The target is a ComEA family DNA-binding protein from Chloroflexota.

Target sequence: MSIHVAGAAERPGVYLLPHGSIVQDALDAAGGPTSSADLDRINLAADLEDGQRVYVPQMTASGTSTGEETHTSEIDPELMININTAGAAELELLPGIGPSLAKEIMDHRSANGLFNTADDLLAVSGIGPAKVEQIRDLITFH

Starting binder sequence: SRNMETKRLINERLNLALRKYRRGKISRKAHIKILKFLRGASKKLMPKDARKMIRKIDRRIRKARQ

Computed backbone of the complex, before any changes:
């Protein structure tokens, strides 16, 4: 199906997309949003119809940060590291967590049970408040 | 090896993050945040692998900001 991408996209134009594509797919085909795009004003998950025009709004000259921080305050759980199930290699991906601390985390959960909150990590030797704040947004506890 | 396992984990997360971003499941800001996290994690790879991974991630960050 043919989709017309206009506005604050890197390559405005007409693109051929599979049936069932969404607005995000059209934007990606057009090279993604420009630095001036106001993605809070567009429904990226909306279904596309053949011949549809997708307009990507620009941020206004008043320069207000238009809700990007509000909509993106949490990372998708599938992208987070589960502190209770992760192996050593996965734990080592975390900033400030090397082989020694990864082992300490794994030893702690084997000896003391699962972590329930990020602050529970303070019980691990070598993990202080600064390190907890550094990783808080990157971990989950299911 | 540990280096190969770490590289695999980083690639899997990069691909998942890109798919979710392209489908509108995560914002541009969240996507860049994950890319920066994975960029830092890539520094733990052997030097040749680290350079390649960081160049790939930096290209994705530049594209996401445009």
């Amino acid at each position: 199906m043919s989709i017309h991408v206009a506005g604050a996209a890197e390559r405005p134009g007409v693109y051929l997309l599979p049936h069932g594509s969404i607005v995000q797919d059209a934007l990606d085909a057009a090279g993604g949003p420009t630095s001036s795009a106001d993605l809070d004003r567009i429904n990226l998950a909306a279904d596309l119809e053949d011949g549809q025009r997708v307009y990507v709004p620009q941020m206004t000259a008043s320069g207000t940060s238009t809700g990007e921080e509000t909509h993106t305050s949490e990372i998708d759980p599938e992208l987070m590291i589960n502190i209770n199930t992760a192996g050593a290699a996965e734990l080592e991906l975390l900033p400030g967590i090397g082989p020694s601390l990864a082992k300490e985390i794994m030893d702690h959960r084997s000896a003391n049970g699962l972590f329930n909150t990020a602050d529970d990590l303070l019980a691990v030797s070598g993990i202080g408040p600064a390190k907890v704040e550094q990783i808080r947004d990157l971990i989950t506890f299911h | 090896s540990r280096n190969m396992e770490t590289k695999r984990l980083i690639n899997e997360r990069l691909n998942l993050a890109l798919r979710k971003y392209r489908r509108g499941k995560i914002s541009r800001k969240a996507h860049i945040k994950i890319l920066k996290f994975l960029r830092g994690a890539s520094k733990k790879l052997m030097p040749k692998d680290a350079r390649k991974m960081i160049r790939k991630i930096d290209r994705r960050i530049r594209k996401a900001r445009q």

All structures and binding effects described here were predicted by computation, not measured.

## Design 1: R13K

R13K, in the binder's first helix, left computed binding about level. Lysine kept the salt bridge to target E90, gave up arginine's hydrogen bond to the backbone of target L79, and touched target L93 as the binder repositioned. The starting design remained the running best.

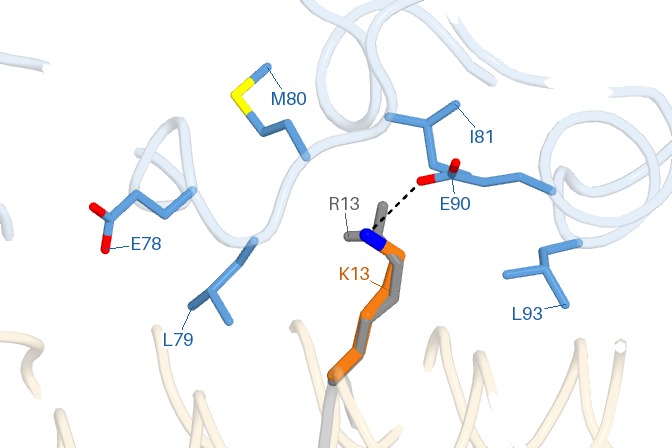
R13K near target L79, E90 and L93, with the old binder overlaid on the new pose, the old side chain gray, the new one orange and target residues blue. Only one of the repeated predictions is pictured each time, with dashes for its possible hydrogen bonds; a bond that most other predictions lack is treated as absent in the text.

## Design 2: R13K and R60Q

Pairing R13K with R60Q, in the third helix, gave a better predicted binder. R60 had made no lasting contact, whereas Q60 lay against target I22 and hydrogen-bonded to target Q24. K13 held target E90 and bonded to the backbone of target M80. The binder settled differently, bringing its L14 and N15 against target residues N43 to A45. Since R13K alone had changed little, R60Q probably made the difference, by itself or with the lysine. Both entered the running best.

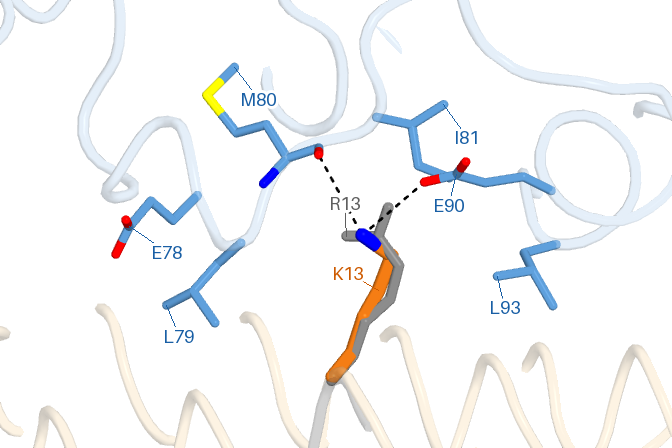
R13K near target M80 and E90, with the old binder overlaid on the new pose.

## Design 3: M46L

With M46L, in the loop after the binder's second helix, the modelled interaction was essentially unchanged. Neither side chain engaged the target consistently, and the substitution was not kept.

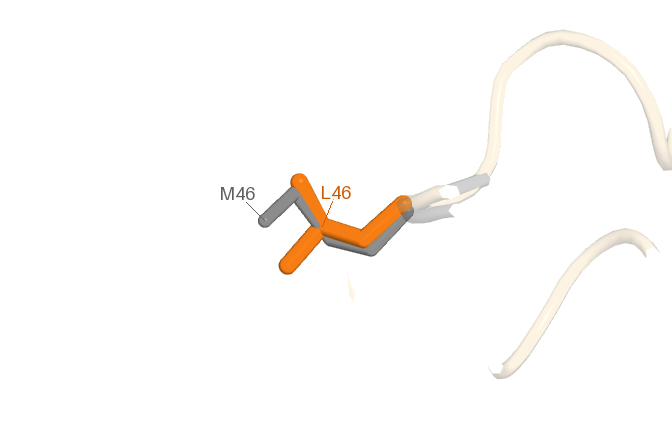
M46L, with no target residue near enough to show.

## Design 4: I34Q

Computed binding went up with I34Q, in the second helix. Isoleucine had only rested against target L79; glutamine kept that contact and added a hydrogen bond to its backbone. That bond plausibly helped offset losses elsewhere, including binder K13's bond to target M80 and binder K33's close contact with target I75 and D137. This design became the running best.

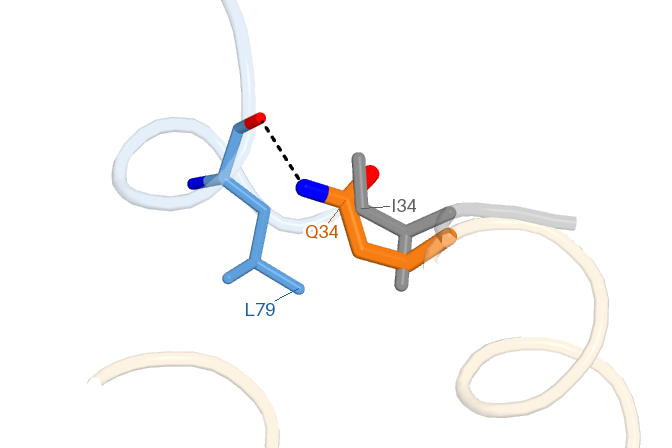
I34Q beside target L79.

## Design 5: L14I

L14I, in the first helix, came out behind in the prediction. Both side chains touched target A45, and binder G24 and S27 even gained hydrogen bonds to target T72 and E74, so the contacts do not explain the decline. Leucine stayed.

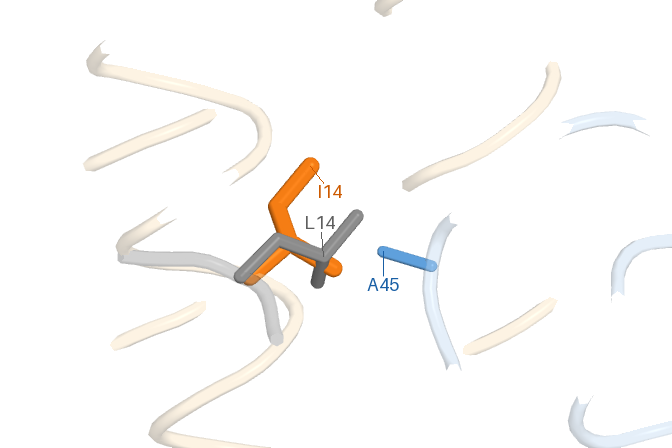
L14I beside target A45.

## Design 6: R19A

The modelled interaction got weaker with R19A, in the first helix. Arginine had lain along target L39 and D40 and formed a salt bridge with the latter, while alanine only grazed target L44. Nearby, binder R22 lost its hold on target Q24 and P33. This patch seems to need a long, positively charged side chain, and R19 was retained.

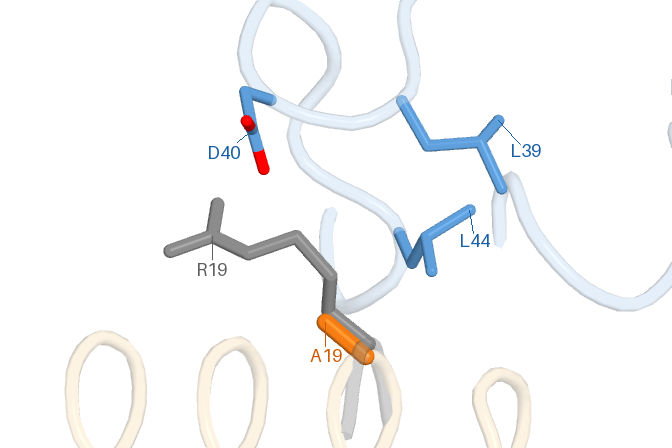
R19A near target L39, D40 and L44.

## Design 7: K13L and Q60W

K13L and Q60W together made a far poorer predicted binder. In the first helix, L13 touched target L79 but could not replace lysine's salt bridge to target E90. In the third, Q60 had been touching target I22 and by now bonding to target D25, whereas W60 found no stable partner. Binder N15 and L18 also lost contacts. Either substitution could have been responsible, and neither was kept.

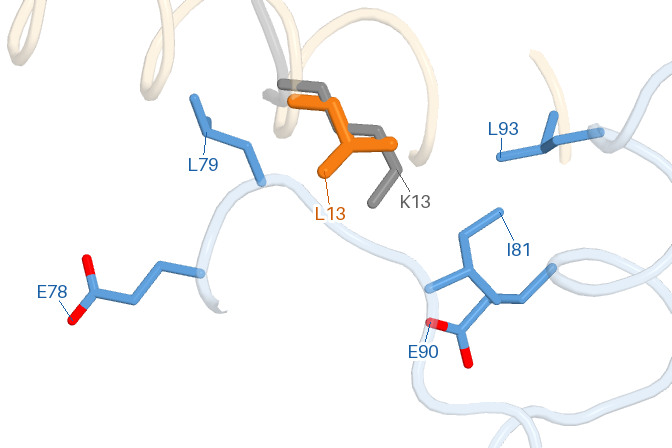
K13L near target L79, E90 and L93.

## Design 8: L9K

Computed binding went down with L9K, in the first helix. Leucine had sat against target A89 and E90; lysine only brushed target E90 and L93, forming no salt bridge despite the nearby acid. Binder K44 also lost its close fit with target E92. Nonpolar contact appears more useful here than charge, and L9 stayed.

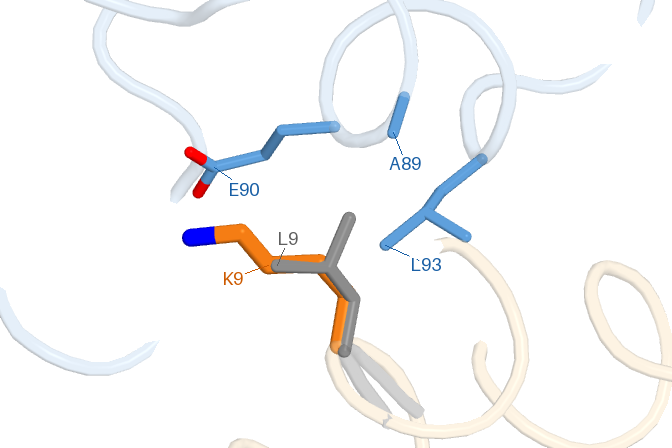
L9K near target A89, E90 and L93.

## Design 9: R22L

R22L, late in the first helix, came out ahead in the prediction. Arginine's hydrogen bond to target Q24 and salt bridge to target D28 disappeared, but leucine still covered target P33 and L39, and binder R23 joined it against L39. A compact hydrophobic side chain likely suits this nonpolar pair, while exposed polar bonds may be worth little in competition with water. This design took over as the running best.

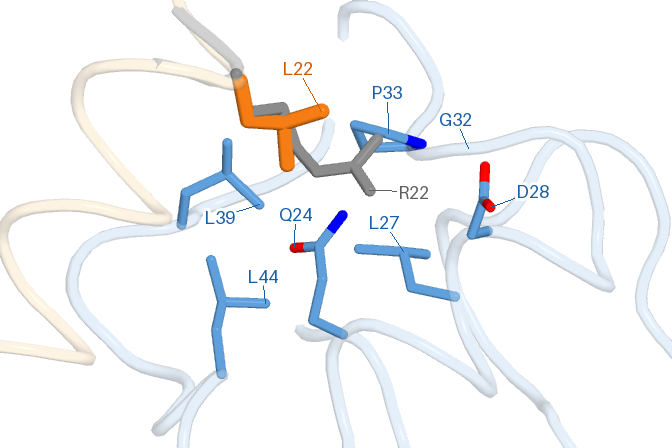
R22L near target Q24, D28, P33 and L39.

## Design 10: Q60E

Q60E, in the third helix, weakened the modelled interaction. Glutamine had touched target I22 and hydrogen-bonded to target D25. Glutamate, though similar in shape, lost both contacts and placed a negative charge beside that aspartate, which probably repelled it. The running best kept Q60.

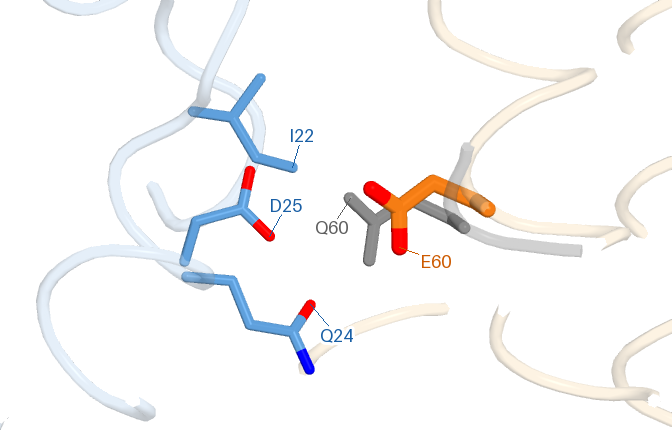
Q60E near target I22, Q24 and D25.

## Design 11: L16R

Computed binding fell sharply with L16R, in the first helix. Leucine had fitted against target E78 and L79; arginine retained only L79 and made no salt bridge with E78. Binder K20 and I26 also came away from target L79, suggesting that the long, charged side chain disturbed the cluster around it. The substitution was dropped.

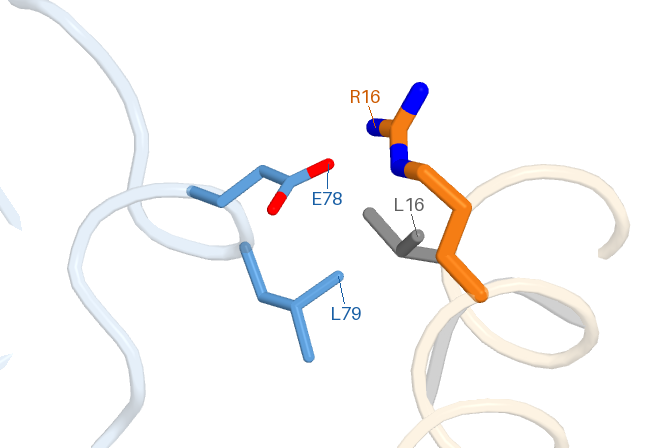
L16R beside target E78 and L79.

## Design 12: F37Y

F37Y, in the second helix, came out far behind in the prediction. Phenylalanine had nestled among target I81, L93, L94, P95 and L138, and tyrosine reached only L138. Binder L16, L18 and K20 lost contacts too. The hydrophobic pocket probably offers the added hydroxyl neither room nor a bonding partner. F37 was retained.

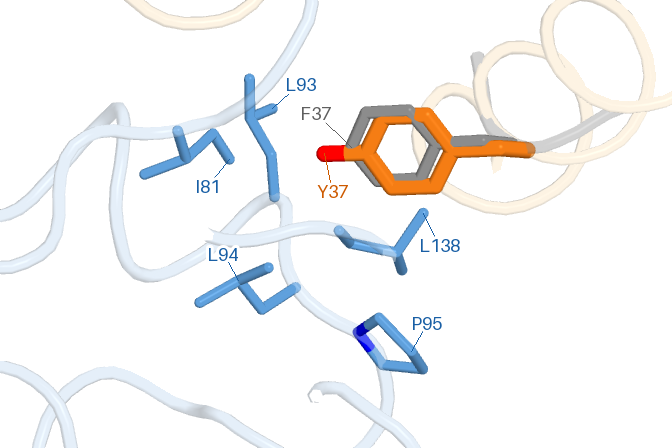
F37Y near target I81, L93, L94, P95 and L138.

## Design 13: R2Y and Q34E

The modelled interaction got much weaker with R2Y and Q34E combined. At the start of the first helix, Y2 still touched target A89 but replaced arginine's salt bridge to target E92 with a hydrogen bond. In the second helix, E34 stayed against target L79 but lost the backbone bond, and binder L16 and K20 lost contacts in that region. Both substitutions made the binder more negative opposite an acidic surface, but their effects cannot be separated. Neither was carried forward.

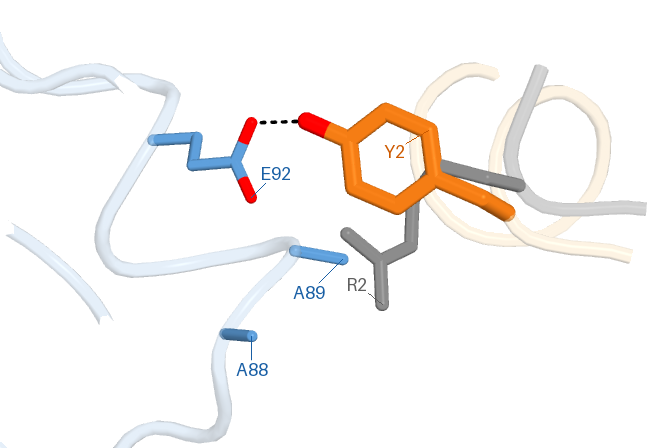
R2Y near target A88, A89 and E92.

## Design 14: K25H and A30I

K25H with A30I came out roughly even in the prediction. In the loop after the first helix, lysine had skimmed the target's stretch from T66 to D76, and histidine likewise only grazed target T70 and H71. In the second helix, isoleucine made fuller contact with target E74 than alanine had. Both sites seem peripheral, and the running best was unchanged.

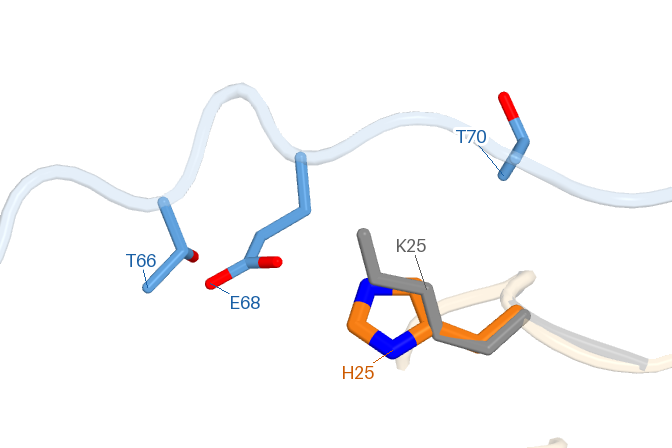
K25H near target T66, E68 and T70.

## Design 15: Q60L

Q60L, in the third helix, produced a poorer predicted binder. Leucine preserved the contact with target I22 but could not hydrogen-bond to target D25. New bonds from binder N15 to target N43 and A45 apparently did not compensate. Glutamine, which can both touch the isoleucine and bond to the aspartate, stayed.

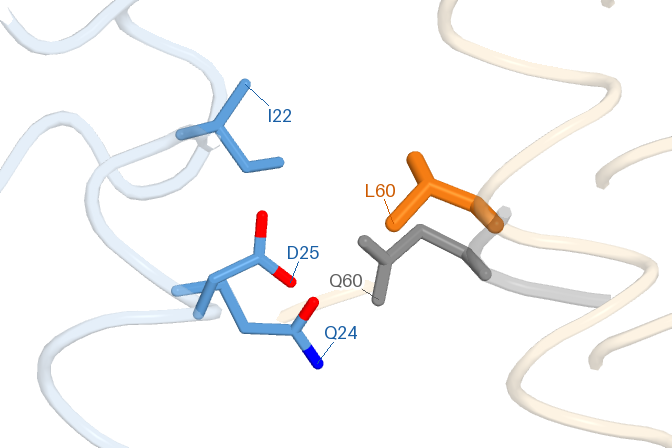
Q60L near target I22, Q24 and D25.

## Design 16: A30T

Computed binding hardly moved with A30T, in the second helix. Alanine had only brushed target E74, whereas threonine hydrogen-bonded to its backbone. A bond to this probably flexible loop may be worth little, and the substitution was not kept.

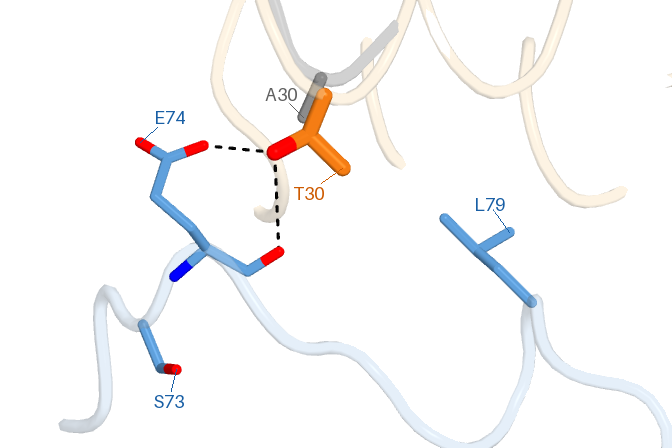
A30T near target S73, E74 and L79.

## The best design and what the target favors

Design 9 was the best overall, carrying R13K, R22L, I34Q and R60Q. It was a far better predicted binder than the starting design, with a confidently modelled interface.

Final binder sequence: SRNMETKRLINEKLNLALRKYLRGKISRKAHIKQLKFLRGASKKLMPKDARKMIRKIDRQIRKARQ

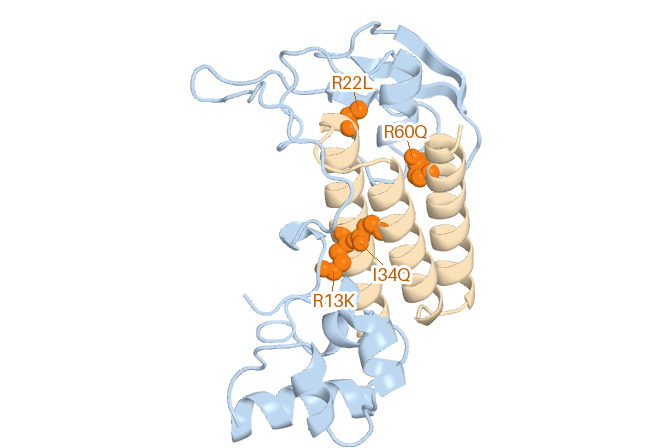
The final complex, with the target pale blue, the binder pale orange and side chains that differ from the start shown as orange spheres.

The predictions favor well-fitted hydrophobic contacts, above all binder F37 in the pocket of target I81, L93, L94, P95 and L138, and binder L16 against target E78 and L79. They also favor leucine at binder position 9, by target A89 and E90; at 14, by target A45; and at 22, by target P33 and L39. Glutamine is preferred at binder position 34, where it bonds to the backbone of target L79, and at 60, beside target I22 and D25.

Around these contacts, the models pair basic side chains with the target's acids. Binder R19, facing target D40, has the most direct support. Binder R2 and K13, facing target E92 and E90, lost their charge only alongside other substitutions, and lysine and arginine did about equally well at 13. Binder K20, K44 and the third helix's lysines also contact the target but were never varied.

The predictions argue against tyrosine at binder position 37, positive charge replacing leucine at 9 or 16, isoleucine at 14, alanine at 19, and glutamate or leucine at 60. An extra bond or a nearby opposite charge did not by itself improve computed binding, and the substitutions tried at binder positions 25, 30 and 46 made little difference.